# Mutations in a minibinder against a hemipteran endonuclease-reverse transcriptase

The target is an endonuclease-reverse transcriptase from Hemiptera, possibly a single domain of it.

Target sequence: MVMSTDENRRKPNQLEIGTNKFEGVTHFKYLGDILDHQLRMSSAIRERIMAGNRAYFANVLLLKSKLIRRSTKMKIYKTLIRPVVTYGSETWTLTQKDQESLRRFERKIVRRIYGAVQENETWRIRYNDEINNILHGEDIVRFIKSQRIRWVWSC

Starting binder sequence: GEDSPEERERKAQRAKDLQDELDDALDDPDNPEPARRVLRKMARAKPELGDALDFFDADEIDRILRQ

A model of the two together, with the target as the first chain:
């Protein structure tokens, strides 16, 4: 038996004759297809985060404004910035690394909106759990997952 | 000349009204165009309202609106 590229998608650990070799070949090809799909998906997500960063910089003067309320700045984020990142997200399969990148992007913007905290005559940045409290646990990853549920219902 | 206290308060109230208008225009995440119209309105008002519309000028607002 020789290695083949048929629909069983063989994945060899080594070249041997027998059932173990055949199952290994198929398993290796299946894992390769999964990895290729994950790499394409993560690349697409990275491109959306980069587009989101451009949208953030386009709006950064609004987010820095002392006139605009924090609640309005959060709406600016959710209407003018977040949709750029989440475009096409209803079909995404998110790795933990992808989720981490998305959460990091969102926390950067929420920190810009809420600013530093004054403690005893000094200033510090807000910790991640403080940002999560501002979001009430409804971060961008949770938002994307809820959109996937709605998309399934609409189709 | 220098704005009177009454003029400063009037300009501050107009700027607050524009912020409220922007906030109302941001109620639909799927439709940003009402918010863009308010941002254009703020850009046109900046020369008159000055510091009451904060630190950005009309050219910077126009760059923000260009997407």
């Amino acid at each position: 038996m020789v290695m083949s590229t048929d629909e069983n998608r063989r994945k060899p650990n080594q070249l041997e004759i027998g059932t173990n070799k055949f199952e290994g070949v198929t398993h290796f090809k299946y894992l390769g297809d999964i990895l290729d799909h994950q790499l394409r998906m993560s690349s697409a997500i990275r491109e959306r985060i980069m587009a989101g960063n451009r949208a953030y910089f386009a709006n950064v003067l609004l987010l820095k404004s002392k006139l605009i309320r924090r609640s309005t700045k959060m709406k600016i984020y959710k209407t003018l910035i977040r949709p750029v990142v989440t475009y096409g997200s209803e079909t995404w399969t998110l790795t933990q690394k992808d989720q981490e990148s998305l959460r990091r992007f969102e926390r950067k913007i929420v920190r810009r909106i809420y600013g530093a905290v004054q403690e005893n005559e000094t200033w510090r940045i807000r910790y991640n759990d403080e940002i999560n409290n501002i979001l009430h646990g409804e971060d961008i990853v949770r938002f994307i997952k809820s959109q996937r549920i709605r998309w399934v219902w609409s189709c | 000349g220098e704005d009177s206290p009454e003029e400063r308060e009037r300009k501050a109230q107009r700027a607050k009204d524009l912020q409220d208008e922007l906030d109302d225009a941001l109620d639909d995440p799927d439709n940003p165009e009402p918010a863009r119209r308010v941002l254009r309105k703020m850009a046109r008002a900046k020369p008159e309202l000055g510091d009451a519309l904060d630190f950005f000028d009309a050219d910077e607002i126009d760059r923000i609106l260009r997407q």

All structures here are computer models, and the effects on binding are predicted from them rather than measured.

Trial 1. The binder's aspartate 28, in a loop, is mutated to threonine. The starting design, which is the template until a mutation improves on it, has no reliable placement on the target, so no contacts can be assigned. The change is predicted to be deleterious. The mutant cannot be placed either, leaving the result unexplained.

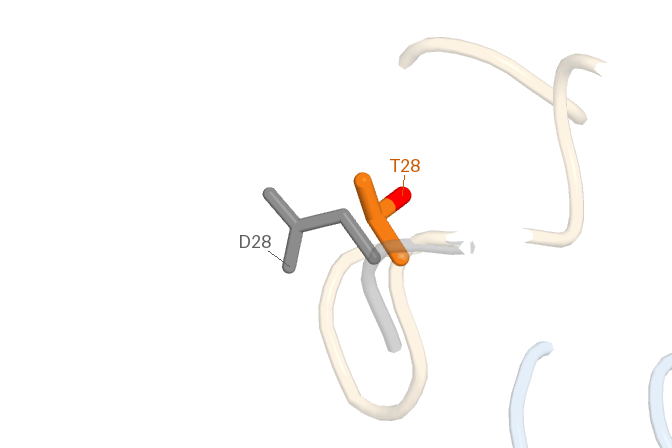
Aspartate 28 to threonine, with the old side chain gray and the new one orange; target residues, blue in the close-ups, are too distant to draw here. Dashes in these pictures mark polar contacts in a single prediction; the discussion ignores those that don't recur across predictions.

Trial 2. In the binder's first helix, alanine 15, with no assignable contacts, becomes proline. This mutation is predicted to be deleterious, and the binder's position stays uncertain. Proline lacks the backbone amide hydrogen that a helix uses for hydrogen bonding, so it may disturb the fold.

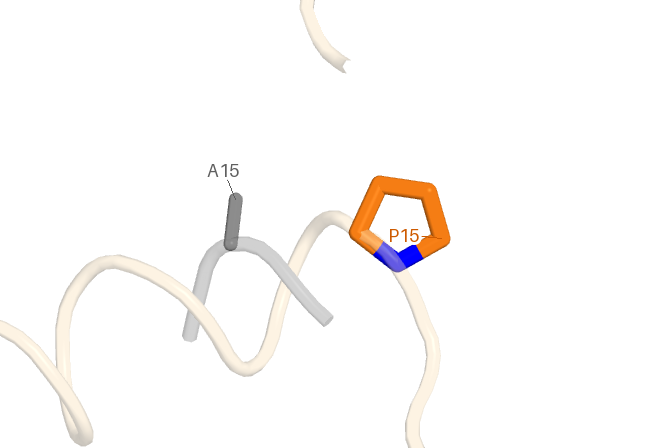
Alanine 15 to proline, with the old binder overlaid on the new pose and no target residue near enough to draw.

Trial 3. Isoleucine 64, in the binder's third helix and likewise without known partners, changes to leucine. The swap is predicted to be deleterious. No dependable binding mode emerges, so contacts cannot say why moving a side-chain branch matters.

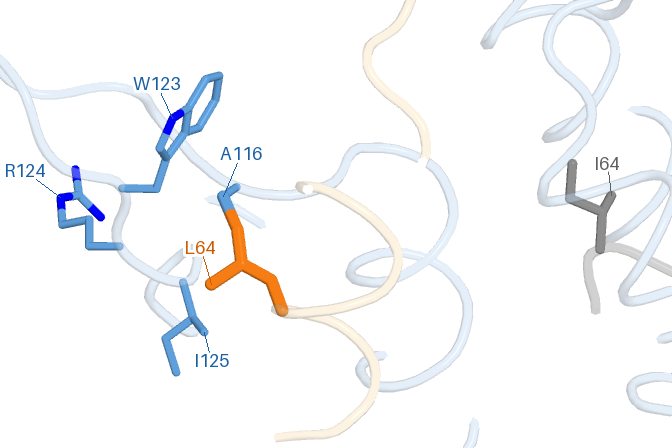
Isoleucine 64 to leucine, with the old binder overlaid on the new pose and target Ala116, Trp123, Arg124 and Ile125 drawn.

Trial 4. Aspartate 20, in the binder's first helix and with no defined contacts, is mutated to glutamate. The effect is predicted to be strongly beneficial. The binder now takes a definite position, with Glu20 forming a salt bridge to target Arg69. Glutamate keeps the negative charge and adds one methylene group, which probably gives it the reach to meet the arginine. This design becomes the template.

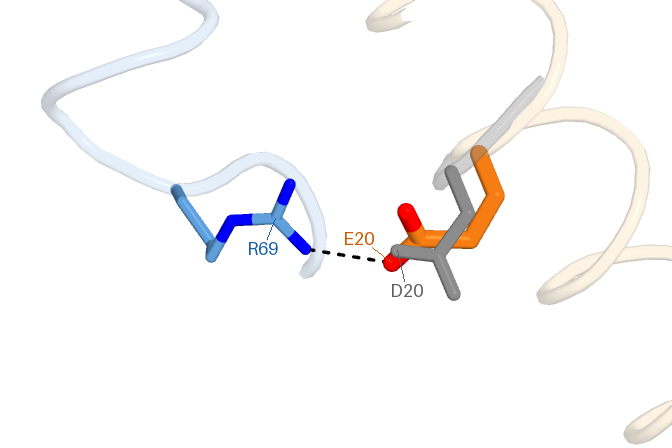
Aspartate 20 to glutamate, shown with target Arg69.

Trial 5. Leucine 22 of the binder's first helix, which only grazes target Ile76, becomes alanine. This is predicted to be strongly deleterious, and the binder can no longer be placed reliably. So faint a contact hardly explains the loss. The leucine may instead support the binder's own hydrophobic packing, which the much smaller alanine would do poorly.

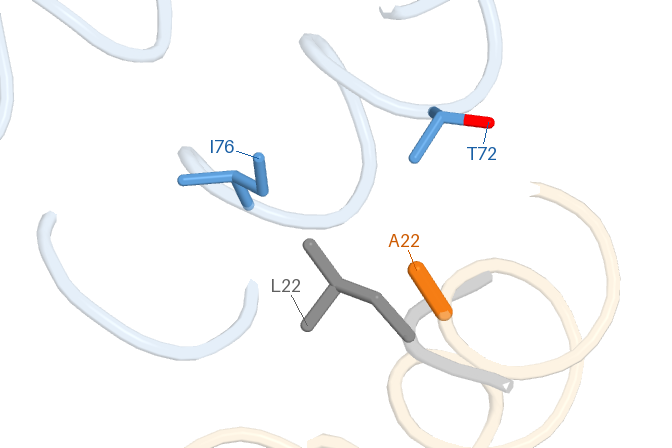
Leucine 22 to alanine, shown with target Thr72 and Ile76.

Trial 6. The binder's aspartate 27, a first-helix residue that forms a salt bridge with target Lys75, changes to serine. The mutation is predicted to be deleterious. Ser27 finds no lasting partner and the binder shifts, separating its Phe55, Glu60 and Ile64 from target Ile68, Leu61 and Asn59, respectively. The charge pair probably helps to hold the whole binder in register.

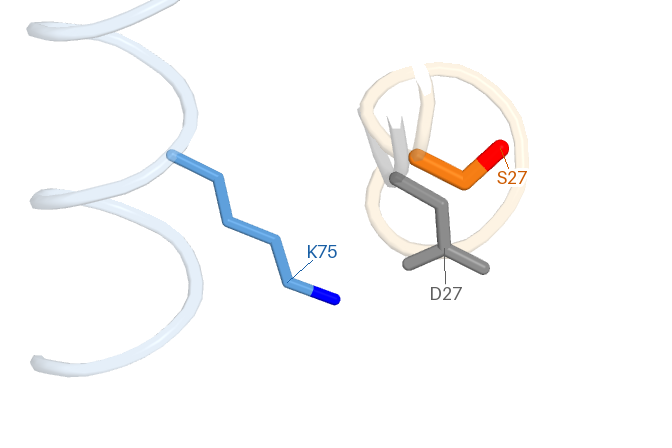
Aspartate 27 to serine, shown with target Lys75.

Trial 7. Phenylalanine 56, in a binder loop and resting against target Leu62, is mutated to leucine. The substitution is predicted to be strongly deleterious, leaving no trustworthy arrangement of the complex. Leucine is also hydrophobic, so the size or flat shape of the ring seems to matter, either against the target or in supporting the loop.

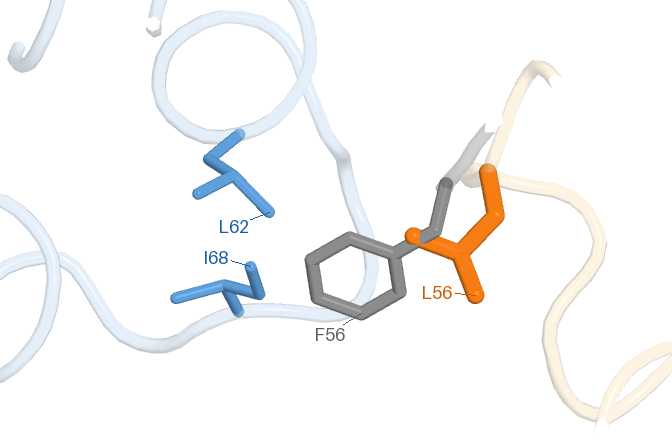
Phenylalanine 56 to leucine, shown with target Leu62 and Ile68.

Trial 8. In the binder's third helix, glutamate 60, which lies against target Leu61, becomes threonine. The change is predicted to be beneficial. Thr60 only brushes Leu61, but binder Asp57 now packs there, and binder Arg63 meets target Ala58 and hydrogen-bonds to its backbone. Binder Phe55 and Ile64 lose contact with target Leu67 and Asn59, respectively. A shorter, uncharged side chain may suit this nonpolar surface and let its neighbours approach. Thr60 joins Glu20 in the template.

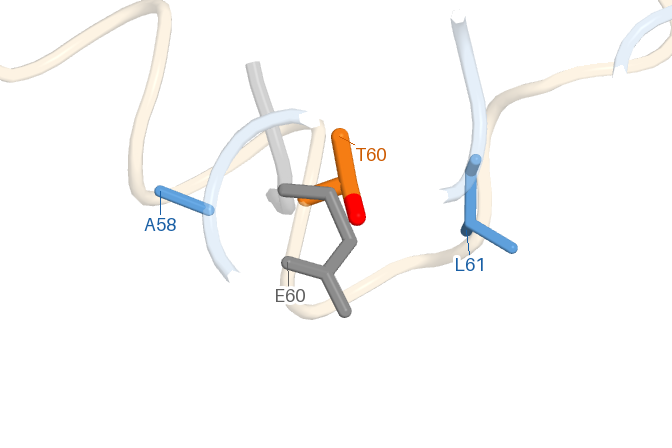
Glutamate 60 to threonine, shown with target Ala58 and Leu61.

Trial 9. The binder's loop residue aspartate 54 changes to arginine. The aspartate sits against target Ser65 and Leu67, and hydrogen-bonds to Ser65 and the backbone of target Lys66. Reversing the charge is predicted to be strongly deleterious. Arg54 makes no consistent contact, binder Gln19 leaves target Leu67 and Ile68, and binder Arg63 loses its hydrogen bond to target Ala58. This target loop probably needs a compact hydrogen-bond acceptor, whereas arginine is a long donor that Lys66 may also repel.

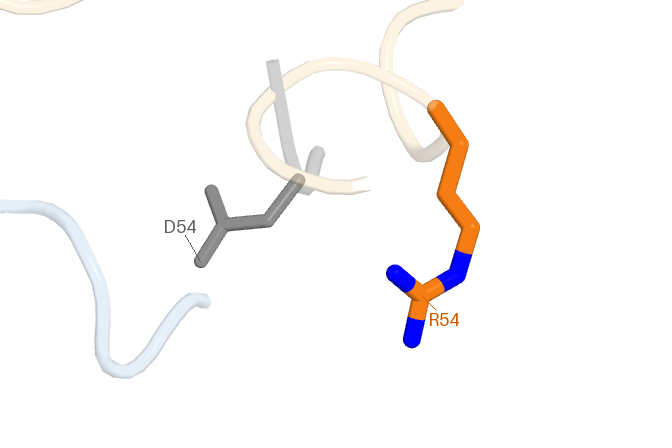
Aspartate 54 to arginine, with the old binder overlaid on the new pose and no target residue near enough to draw.

Trial 10. Alanine 15 to proline is tried again on the current template, where this first-helix alanine has no persistent contact with the target. Here it is predicted to be strongly deleterious, and the binder's placement becomes uncertain. As in trial 2, proline likely distorts the helix, which carries the salt-bridging Glu20 and Asp27.

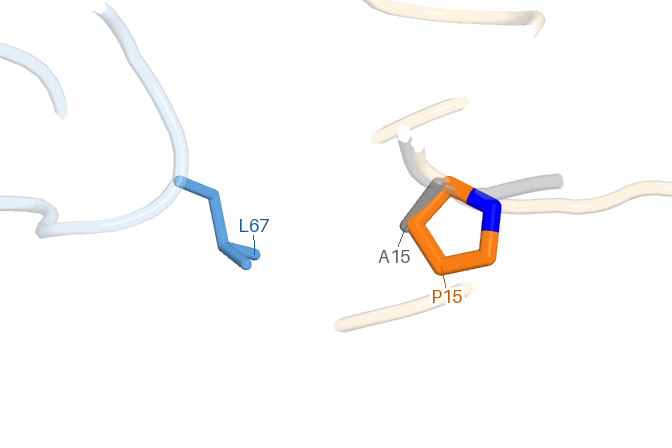
Alanine 15 to proline, shown with target Leu67.

Trial 11. Glutamine 19 of the binder's first helix, in contact with target Leu67 and Ile68, is mutated to isoleucine. This mutation is predicted to be beneficial. Ile19 keeps the same partners, so the gain plausibly comes from chemistry: a branched hydrocarbon matches these nonpolar side chains better than a polar amide does. The template now carries Ile19, Glu20 and Thr60.

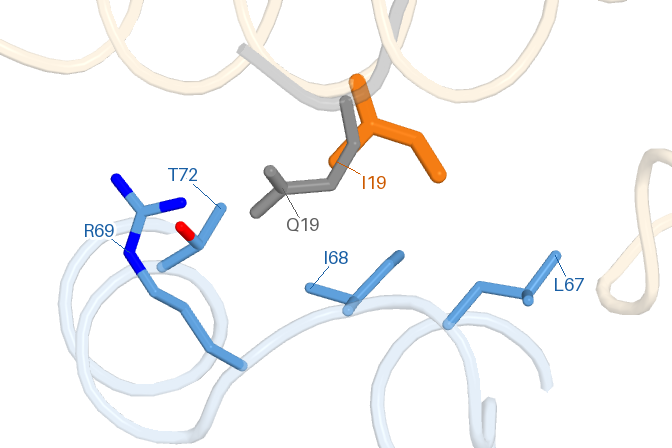
Glutamine 19 to isoleucine, shown with target Leu67, Ile68, Arg69 and Thr72.

Trial 12. The binder's loop residue phenylalanine 55, nestled among target Leu61, Leu62, Ser65 and Ile68, becomes methionine. The exchange is predicted to be neutral. Met55 retains those partners and also reaches target Leu67. A flexible hydrophobic chain apparently fills this patch about as well as the ring, and the template keeps Phe55.

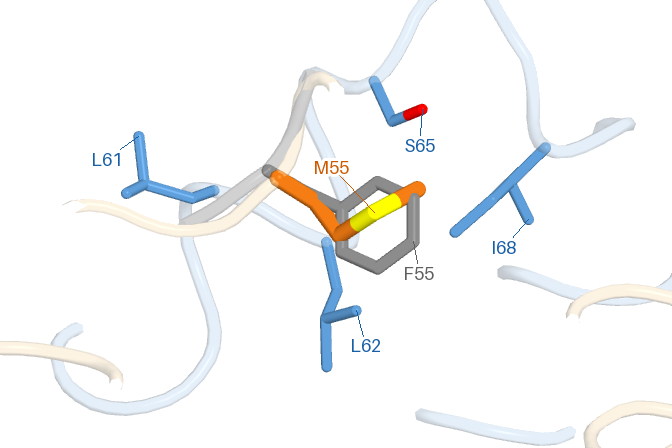
Phenylalanine 55 to methionine, shown with target Leu61, Leu62, Ser65 and Ile68.

Trial 13. On that same patch, the binder's phenylalanine 55 now changes to tyrosine. Adding the hydroxyl is predicted to be deleterious. Yet Tyr55 touches everything that methionine did, while binder Leu26 gains a contact with target Leu80 and binder Phe56 gains one with target Leu62. The contacts alone do not explain the result. One possibility is the cost of burying a polar hydroxyl among nonpolar residues, which phenylalanine and methionine both avoid.

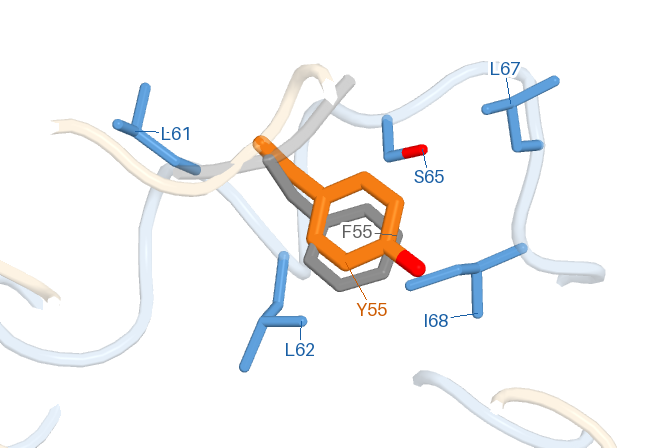
Phenylalanine 55 to tyrosine, shown with target Leu61, Leu62, Ser65, Leu67 and Ile68.

Trial 14. Aspartate 28, in a binder loop and in marginal contact with target Thr79, is mutated to asparagine. Removing the charge is predicted to be neutral, so the template is unchanged. Asn28 touches Thr79 just as lightly, suggesting that charge matters little here. Threonine's poorer showing in trial 1 might reflect its branched shape, although that trial used a different template.

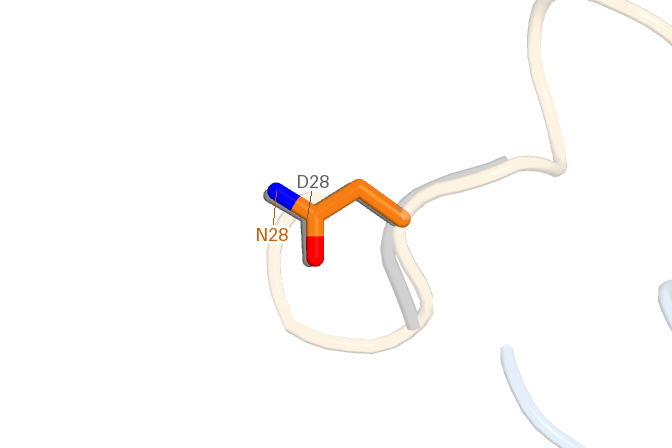
Aspartate 28 to asparagine, with no target residue near enough to draw.

Trial 15. Leucine 26, in the binder's first helix, becomes tyrosine. The leucine fits against Lys75, Ile76 and Thr79 on a target helix. The replacement is predicted to be strongly deleterious, and the complex loses its well-defined arrangement. The longer, rigid ring with its polar tip probably cannot fit where the two helices meet.

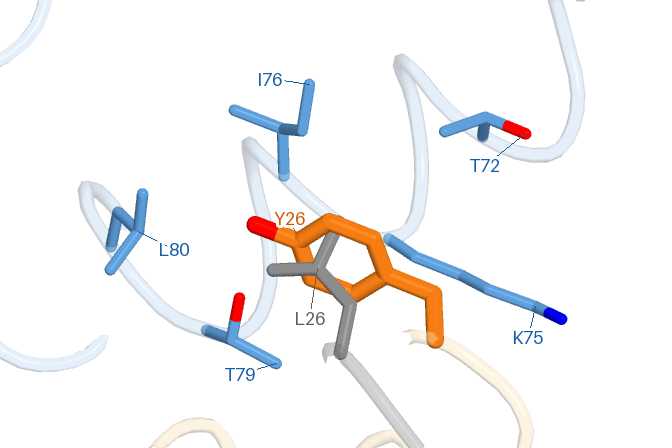
Leucine 26 to tyrosine, shown with target Thr72, Lys75, Ile76, Thr79 and Leu80.

Trial 16. In the binder's second helix, lysine 41, which has no regular partner on the target, changes to arginine. The effect is predicted to be neutral. Arg41 also lacks a partner, although a hydrogen bond appears between the backbone of binder Leu26 and target Thr79. Exchanging positive side chains outside the contact surface likely alters little, and the template keeps Lys41.

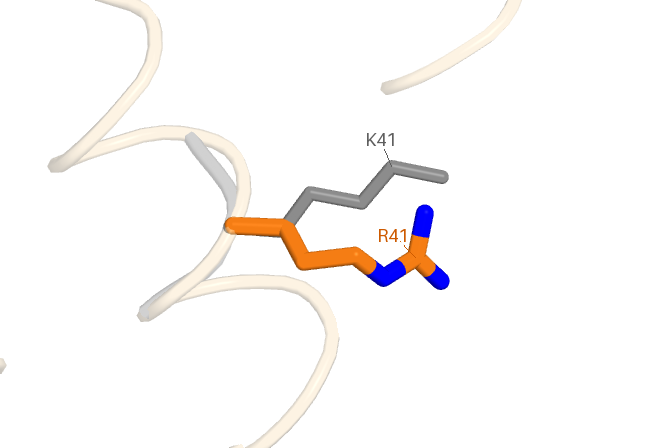
Lysine 41 to arginine, with no target residue near enough to draw.

The best design overall is the template from trial 11, combining glutamine 19 to isoleucine, aspartate 20 to glutamate and glutamate 60 to threonine. Together these mutations are predicted to be strongly beneficial relative to the start, and the interface is modelled with confidence.

Final binder sequence: GEDSPEERERKAQRAKDLIEELDDALDDPDNPEPARRVLRKMARAKPELGDALDFFDADTIDRILRQ

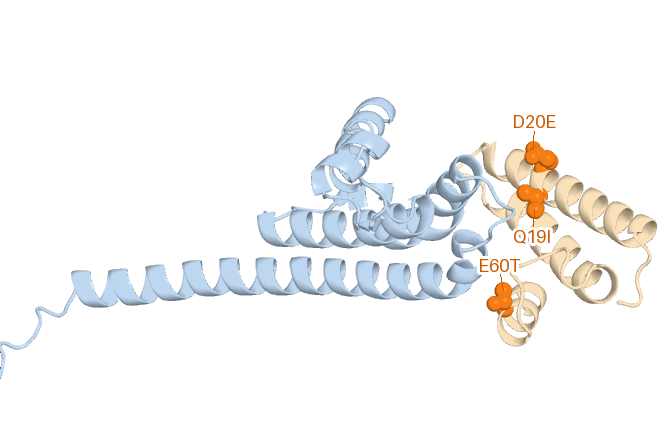
The whole final complex, with the target pale blue, the binder pale orange and the side chains that differ from the start as orange spheres.

Against this target, the predictions favor acidic side chains facing its Arg69 and Lys75. Binder Glu20 pairs with Arg69, where glutamate is much preferred to aspartate, and binder Asp27 pairs with Lys75. Binder Asp23, which no trial tests, bridges both and hydrogen-bonds to target Thr72. A small acceptor, binder Asp54, appears to suit the target loop at Ser65 and Lys66.

The predictions also favor well-fitting nonpolar side chains on the neighbouring surface: binder Ile19 on target Leu67 and Ile68, binder Leu26 against the target helix around Ile76, and phenylalanine or methionine at binder position 55 among target Leu61, Leu62 and Ile68. Threonine is preferred to glutamate at binder position 60. The binder's untested Leu39, Asp57 and Arg63 complete the interface at target Leu62, Leu61 and Ala58, respectively.

Within the binder, the predictions argue against proline at position 15, serine at 27, arginine at 54, tyrosine at 26 or 55, and shrinking Leu22 or Phe56. Residues with little direct contact can still matter greatly, and extra contacts do not by themselves improve predicted binding.